A minibinder against a bacterial Rrf2 family regulator

The target was a bacterial transcriptional regulator of the Rrf2 family, whose members bind DNA through a winged helix-turn-helix fold.

Target sequence: MFKLSTKGRYAVRAMYEIAKAYPNGVTLEEISASQNISRVYLAQILNRLRQSRLIKSSRGPGGGYVLRKHPDEVSLYEILEPLEGPGCIASCIDPGEGCEDVEECVAYPIWKKIGQYIECLLRQVKLGDLLRVETEKDKKKLVETITAGCC

Starting minibinder, 94 residues: GNYIEVYEDKDGNIVVEEKGNTEGLSKEAPVKIFRKAKEAYPDLIVSVYMRDPEGVRIEIGDDKDDVNQVYIPPSAADYTPEELKAKIEEEINN

Modelled complex:
Amino acid sequence: MFKLSTKGRYAVRAMYEIAKAYPNGVTLEEISASQNISRVYLAQILNRLRQSRLIKSSRGPGGGYVLRKHPDEVSLYEILEPLEGPGCIASCIDPGEGCEDVEECVAYPIWKKIGQYIECLLRQVKLGDLLRVETEKDKKKLVETITAGCC
Amino acid sequence: GNYIEVYEDKDGNIVVEEKGNTEGLSKEAPVKIFRKAKEAYPDLIVSVYMRDPEGVRIEIGDDKDDVNQVYIPPSAADYTPEELKAKIEEEINN
């Protein structure tokens, strides 16, 4: 069954902390303490996200990680794709990994469609949406909203 | 909070600053790591922080507003500059 890697789950939690501070920065040590992620592992994740241009890291004791754009413009897909890759279902739908007889494969259109729905769901959720969740009712409403947007 | 910071000032001097209670932090390791990182990357901006005894944070890059961060044990003070460079690049690309 499909599941996110530990790196992917931690990246979303780290980006949440960075988004909370926007437009200001938050340090590696602050994120590590808030999310209970080791400093070594967190630094690796955040360097990958920096390389994808979602965040930048200014030096100095007061420096830290800052989002390059507004939290409402950053989707979960943008956070996860650099870490998980574009494909998630089967190798036959991944670039360069496909079966030569894809046109004859009865299941290929099904796998492709499922992959498109997963991507759609991930693109619907923005970091800003997560910041506005304060109650369990807000969580339920968010989930209902993203589901409707992809159907 | 409490930390040891090592950096190069505008005149090229190595500056070591301590803030708060730094008891239990190695004062030698961040300086050694800074010197070796600067030797390995003479054209980059480098700073080194120690906020706890378990590790050292290296900030390195060509833009002070967008740097790489690497967190390593203080025993890296015993690396050669070449070994430290390899470790930094491993952590950045991991």
């Amino acid at each position: 069954m499909f599941k996110l890697s530990t790196k992917g789950r931690y990246a979303v939690r780290a980006m949440y902390e960075i988004a909370k501070a926007y437009p200001n920065g938050v340090t590696l040590e602050e994120i590590s303490a808030s999310q209970n992620i080791s400093r070594v592992y967190l630094a690796q994740i955040l360097n990958r996200l920096r390389q994808s241009r979602l965040i930048k890291s200014s030096r100095g004791p007061g420096g830290g990680y800052v989002l390059r754009k507004h939290p409402d413009e950053v989707s979960l897909y943008e956070i996860l794709e650099p870490l998980e890759g574009p494909g998630c279902i089967a190798s036959c739908i991944d670039p360069g990994e496909g079966c030569e007889d894809v046109e004859e494969c009865v299941a290929y259109p099904i796998w492709k469609k499922i992959g498109q729905y997963i991507e759609c769901l991930l693109r619907q959720v923005k970091l800003g949406d997560l910041l506005r969740v304060e109650t369990e009712k807000d969580k339920k409403k968010l989930v209902e909203t993203i589901t409707a947007g992809c159907c | 909070g409490n930390y040891i910071e090592v950096y190069e000032d505008k005149d090229g001097n190595i500056v070591v600053e301590e803030k708060g209670n730094t008891e239990g932090l190695s004062k030698e390791a961040p300086v050694k790591i800074f010197r070796k990182a600067k030797e390995a990357y003479p054209d980059l901006i480098v700073s080194v922080y120690m906020r706890d005894p378990e590790g050292v944070r290296i900030e390195i890059g060509d833009d002070k507003d967008d740097v790489n961060q690497v967190y390593i044990p203080p025993s890296a003070a015993d690396y050669t500059p070449e070994e430290l460079k390899a470790k930094i690049e491993e952590e950045i690309n991991n």

The site on the target combined a helical surface, bearing Leu28, Glu29, Arg39, Val40, Ala43, Asn47 and Arg50, with a strand and loop running through Ser57, Ser58, Arg59, Gly60 and Pro61. Every structure and outcome described here was computed, and none rests on a binding measurement. Each candidate was made by substituting residues in the working design, the best binder up to that point, and was compared with it.

With Q69T/Y71D/I92V, predicted binding fell far below that of the starting design. Binder Gln69 had hydrogen-bonded to target Asn47 and Ser57, binder Tyr71 had rested against target Arg39 and Val40, and the backbone of binder Ile92 had bonded to target Gln51. The candidate could not be placed reliably on the target. All the replacements were smaller and may have left gaps, but their effects could not be separated.

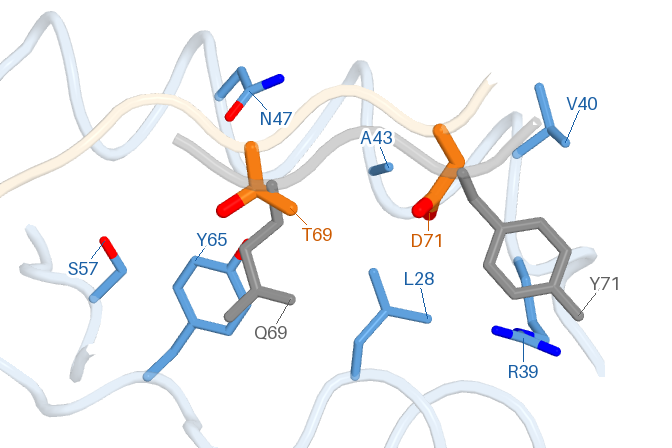
Q69T and Y71D near target Arg39, Val40, Asn47 and Ser57, with old side chains in gray, new ones in orange and target residues in blue. Throughout, dashed lines are the polar contacts of just the one model drawn; the text goes by what most predictions agree on, which may be fewer bonds.

The K64R/V67L/E91I candidate was expected to bind much worse, and it too lacked a dependable binding geometry. Binder Lys64 and Val67 had paired their backbones with target Arg59 and Ser57, while binder Glu91 had hydrogen-bonded to target Gln44. Isoleucine cannot make that side-chain bond, and leucine may have crowded the backbone pairing, though no single cause was established.

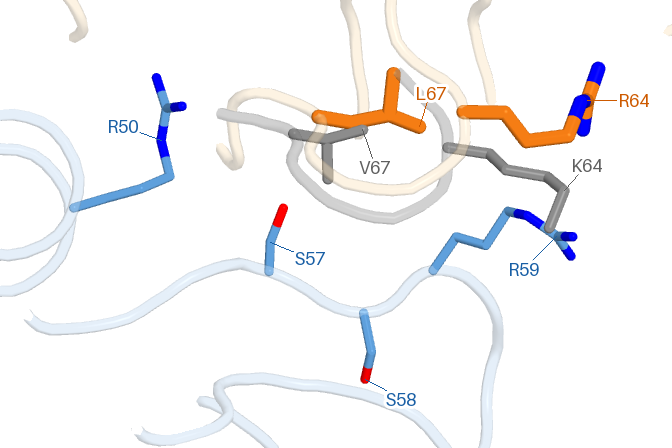
K64R and V67L beside target Arg50, Ser57, Ser58 and Arg59.

The modelled outcome of G55M was an improvement, and the candidate became the working design. Binder Gly55, in a loop, had made no lasting contact, whereas methionine lay against target Arg39 and Val40. Its flexible, nonpolar chain probably suited the valine and the hydrocarbon stem of the arginine. Elsewhere, binder Arg57 gained a hydrogen bond to the backbone of target Gly60, and binder Arg51 lost its salt bridge to target Glu29.

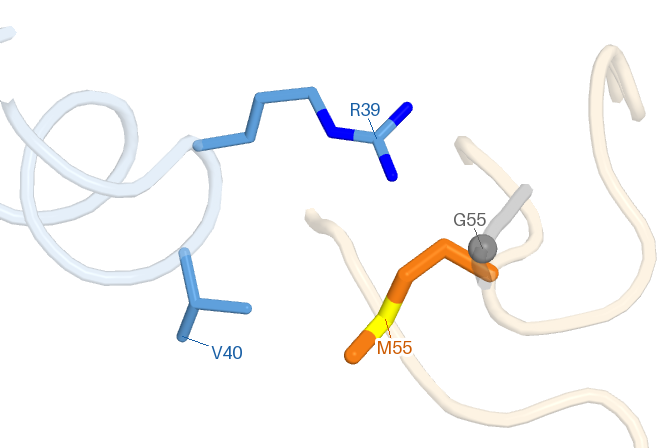
G55M beside target Arg39 and Val40.

After Y3F/S47N/Y71W, the computed interface was far less stable, with no trustworthy docked arrangement. Binder Tyr3 had touched target Pro61, and binder Ser47 had hydrogen-bonded to target Arg59. Binder Tyr71 by now lay among target Leu28, Arg39, Val40 and Ala43 and hydrogen-bonded to Glu29. Tryptophan is wider and lacks the hydroxyl, so it may have fitted poorly, but the other substitutions could also have been responsible.

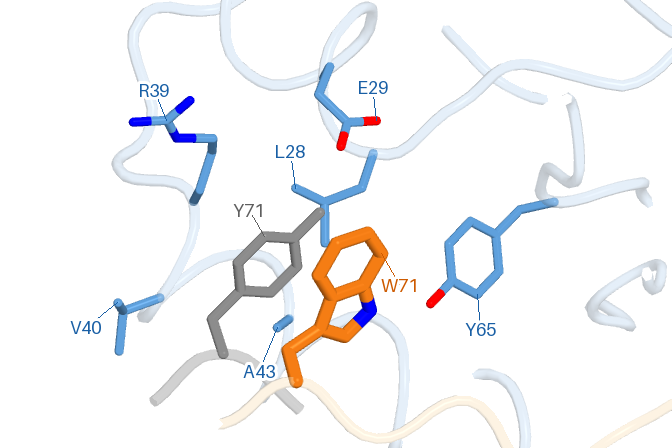
Y71W among target Leu28, Glu29, Arg39, Val40 and Ala43.

R57Q moved predicted binding downward. From its strand, binder Arg57 had formed a salt bridge with target Glu29 and a hydrogen bond to the Gly60 backbone, while the shorter, neutral glutamine only grazed Glu29. Arginine's charge and reach apparently let it engage the target's helix and loop together.

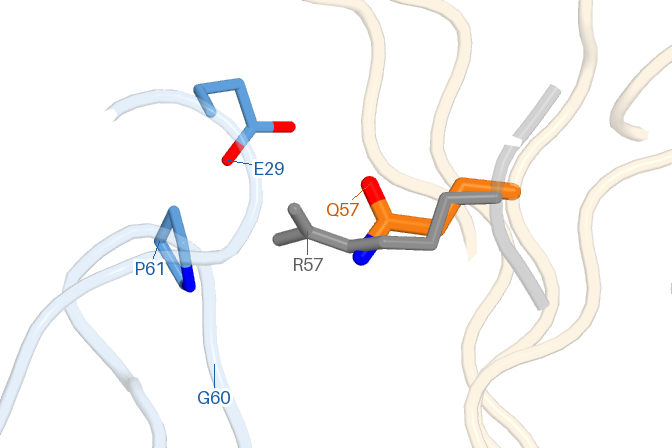
R57Q near target Glu29, Gly60 and Pro61.

With Y7Q, the binder was expected to bind less well. Both tyrosine and glutamine, on the binder's first strand, merely brushed target Arg59, so direct contacts did not explain the result. The effect may have been indirect, since binder Glu5 lost a salt bridge to Arg59 and the Lys64 side chain no longer leaned on it.

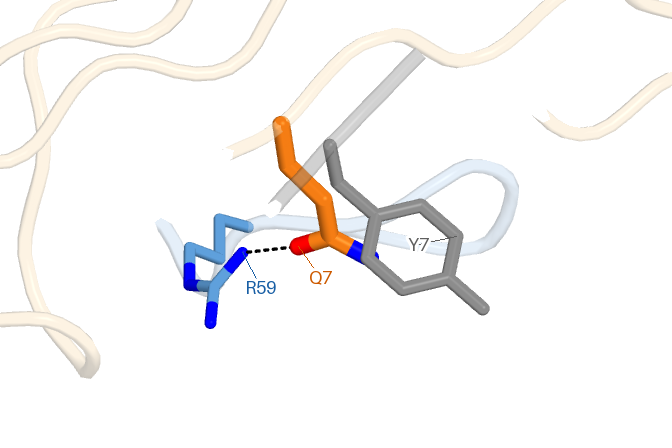
Y7Q near target Arg59.

M55E brought essentially no change in modelled engagement, and methionine was retained. Glutamate exchanged the nonpolar contacts with target Arg39 and Val40 for a salt bridge to Arg39. These seemed to be comparable ways of using the same patch, perhaps because an exposed ion pair must pay for displacing water.

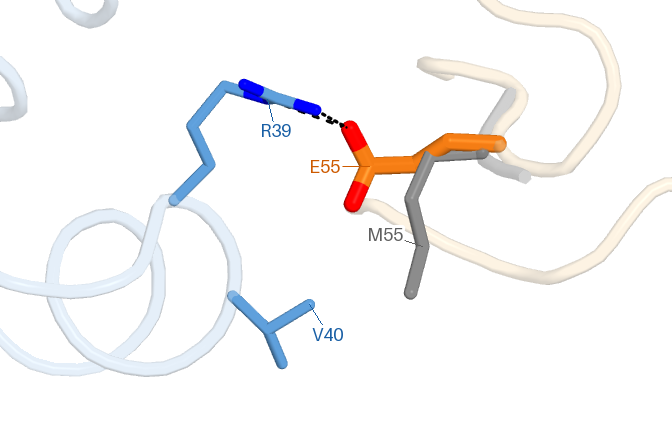
M55E beside target Arg39 and Val40.

The interface after K64D was predicted to be less stable. Aspartate kept the binder loop's backbone hydrogen bond to target Arg59 and replaced lysine's side-chain packing with a salt bridge. However, binder Glu5 lost its own bridge to Arg59, among other shifts. The new acid may simply have taken over an existing partner while giving up contact surface.

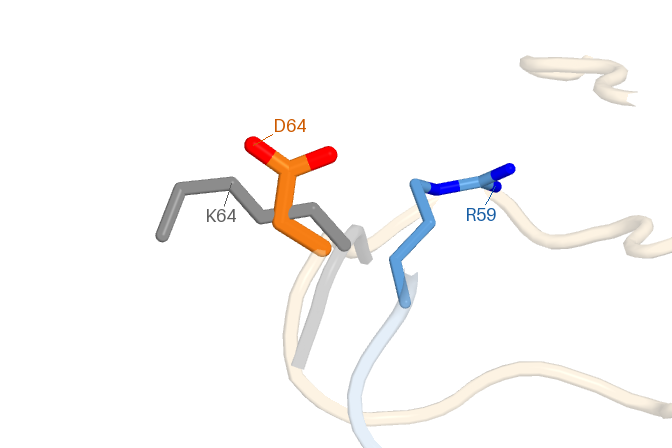
K64D beside target Arg59.

R51A moved computed binding upward and was carried forward. Binder Arg51 had hydrogen-bonded to the backbone of target Pro61, and alanine made no persistent contact. Binder Glu5 now met Pro61, and binder Asp65 bonded to target Ser58. The contacts did not clearly account for the gain, although an arginine that no longer paired with target Glu29 may have cost more to hold in place than it returned.

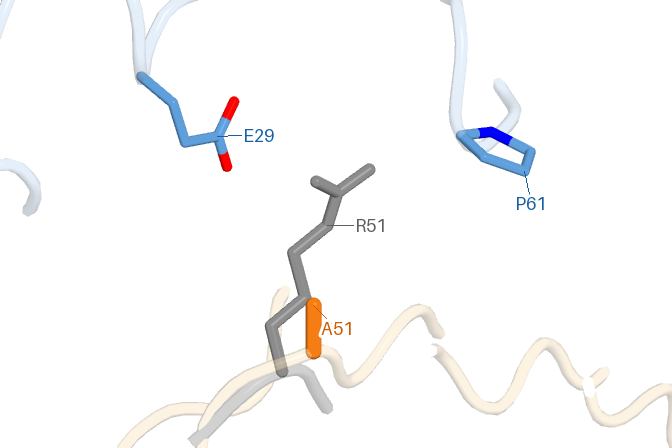
R51A near target Glu29 and Pro61.

The Y71R candidate was expected to bind far worse and had no credible placement on the target. Here binder Tyr71 was replaced alone, removing a ring that had contacted target Leu28, Arg39 and Ala43 and a hydrogen bond to Glu29. Arginine probably matched this largely nonpolar surface badly, and it would have brought positive charge close to target Arg39.

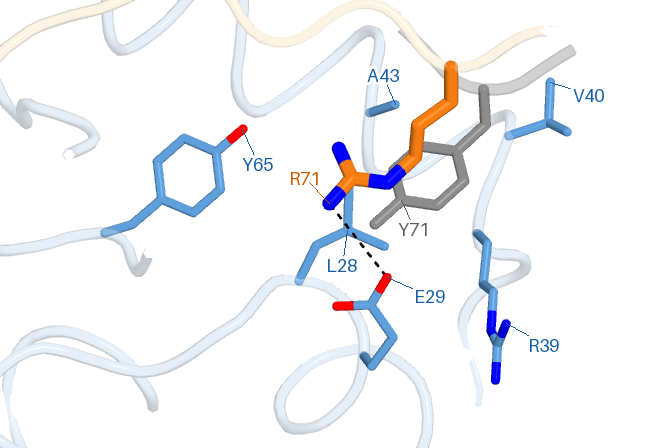
Y71R among target Leu28, Glu29, Arg39, Val40 and Ala43.

The predicted outcome of A51F/E59W/V67G was an improvement, and all three substitutions entered the working design. Binder Phe51 reached target Glu29 and Pro61, where alanine had held nothing. Binder Glu59 had contacted target Arg59 and the Gly60 backbone; tryptophan instead lay along target Ser58 and Arg59 and hydrogen-bonded to the backbones of Ser57 and Ser58. Binder Gly67 gave up valine's packing but kept the backbone bonds to target Arg50 and Ser57. Meanwhile, binder Tyr49 regained its bond to target Gly60, and binder Glu5 lost its bridge to target Arg59. Aromatic rings cover proline and arginine well, which may explain the gain, but no substitution could be credited individually.

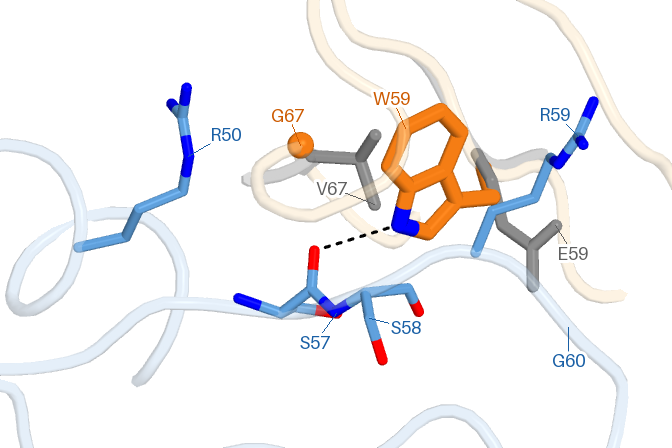
E59W and V67G along target Arg50, Ser57, Ser58, Arg59 and Gly60.

After E54Q/G67Q/Y71M, the modelled interface was much less stable. Binder position 54 lost only a glancing contact with target Arg39. Binder Gln67 kept a backbone bond to target Ser57 but not to Arg50. Binder Met71 still touched target Arg39 and Val40, yet lost Leu28, Ala43 and the hydrogen bond to Glu29. The changes at 67 and 71 thus looked the likelier causes, with methionine offering neither tyrosine's broad face nor its polar tip.

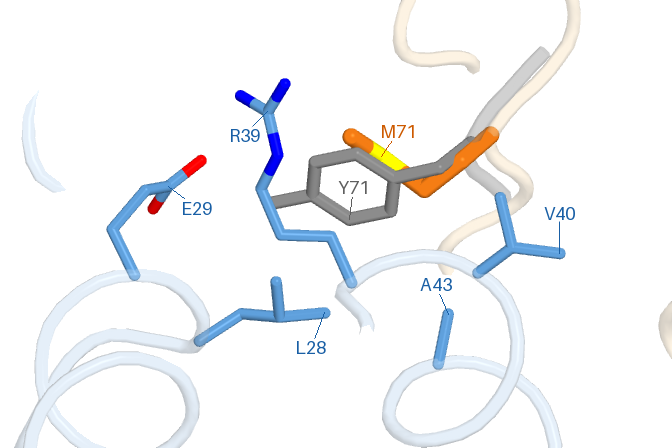
Y71M among target Leu28, Glu29, Arg39, Val40 and Ala43.

Y49H lowered predicted binding. Histidine on this binder strand still covered target Gly60 and Pro61, but tyrosine's hydrogen bond to the Gly60 backbone disappeared, and binder Phe51 slipped off Pro61. The shorter side chain probably could not reach the backbone it needed to bond.

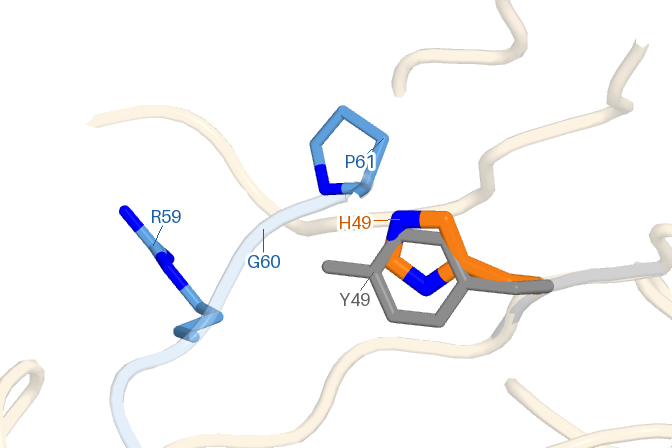
Y49H against target Arg59, Gly60 and Pro61.

With G67W, the binder was expected to bind far worse, and its position on the target became uncertain. The backbone of binder Gly67 had bonded to target Arg50 and Ser57, which requires a close approach. Valine had been accommodated here earlier, but a large indole plausibly forced the chains apart.

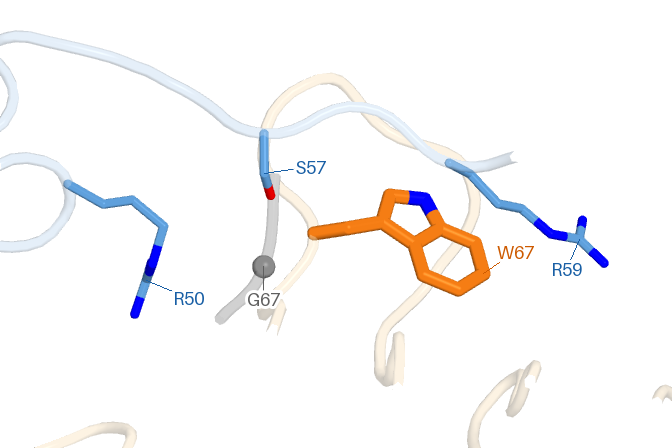
G67W beside target Arg50, Ser57 and Arg59.

K64D, made again in the newer working design, left modelled engagement about the same and was not kept. Aspartate again preserved the backbone bond and formed a salt bridge with target Arg59. This time binder Lys64 had no packing to surrender and binder Glu5 no bridge to lose, which may explain why the earlier penalty vanished.

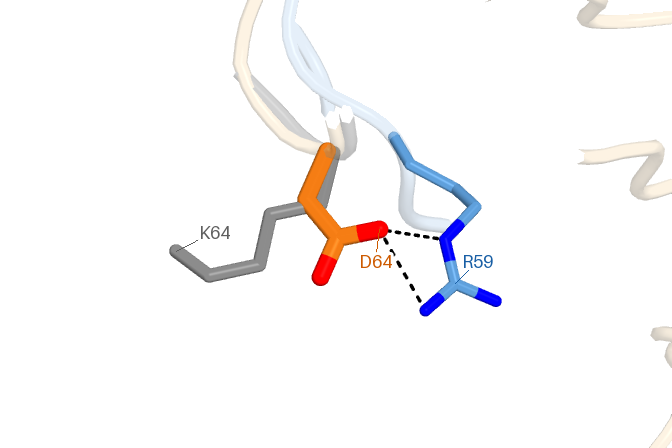
K64D next to target Arg59.

The interface after Y3R/E5D/R57K was computed to be far less stable. Binder Arg3 touched target Pro61 as tyrosine had, and position 5 remained marginal. Binder Lys57 kept the salt bridge to target Glu29 but lost the bond to Gly60, while binder Phe51 left Pro61. Together with R57Q, this suggested that charge alone could not replace arginine's forked hydrogen-bonding group, although the accompanying substitutions left that unproven.

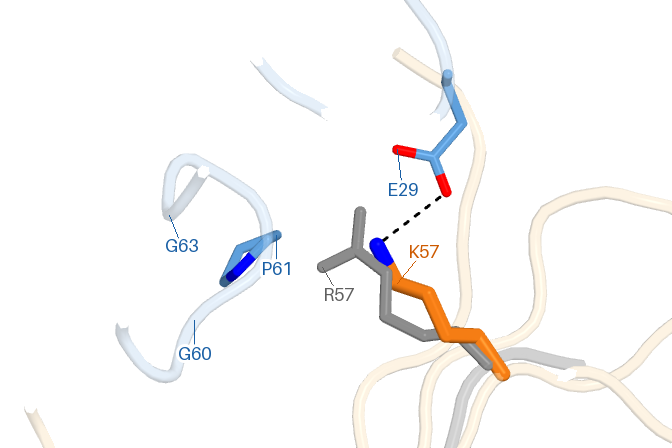
R57K near target Glu29, Gly60, Pro61 and Gly63.

The best design overall therefore came from the A51F/E59W/V67G candidate and differed from the start by R51F/G55M/E59W/V67G. It was predicted to bind far better than the starting design, with a confidently modelled interface.

Final sequence: GNYIEVYEDKDGNIVVEEKGNTEGLSKEAPVKIFRKAKEAYPDLIVSVYMFDPEMVRIWIGDDKDDGNQVYIPPSAADYTPEELKAKIEEEINN

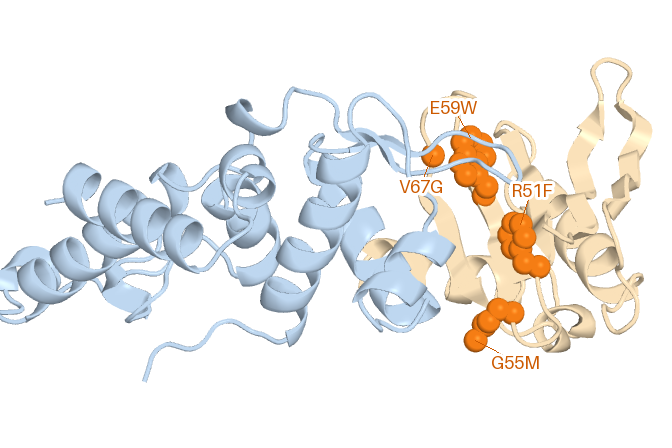
The whole final complex, with the target in pale blue, the binder in pale orange and side chains that differ from the start as orange spheres.

Against this target, the predictions favored binder side chains that combined packing with a well-placed hydrogen bond: Tyr71 across target Leu28, Arg39, Val40 and Ala43 with a bond to Glu29, and Tyr49 over target Gly60 and Pro61. They favored arginine at binder position 57, linking target Glu29 and Gly60, and either methionine or glutamate at 55, facing target Arg39. As a group, they supported aromatics at 51 and 59 with glycine at 67, where the binder's backbone paired with target Ser57. Binder Asp66, bridging to target Arg50 and Arg68, and Gln69, bonding to target Asn47 and Ser57, also carried the interface, though neither was tested alone. The predictions argued against bulk at 67, a return to arginine at 51, and replacing Tyr71, Tyr49, Arg57 or the peripheral Tyr7, and they gave no reward for an added salt bridge at 64.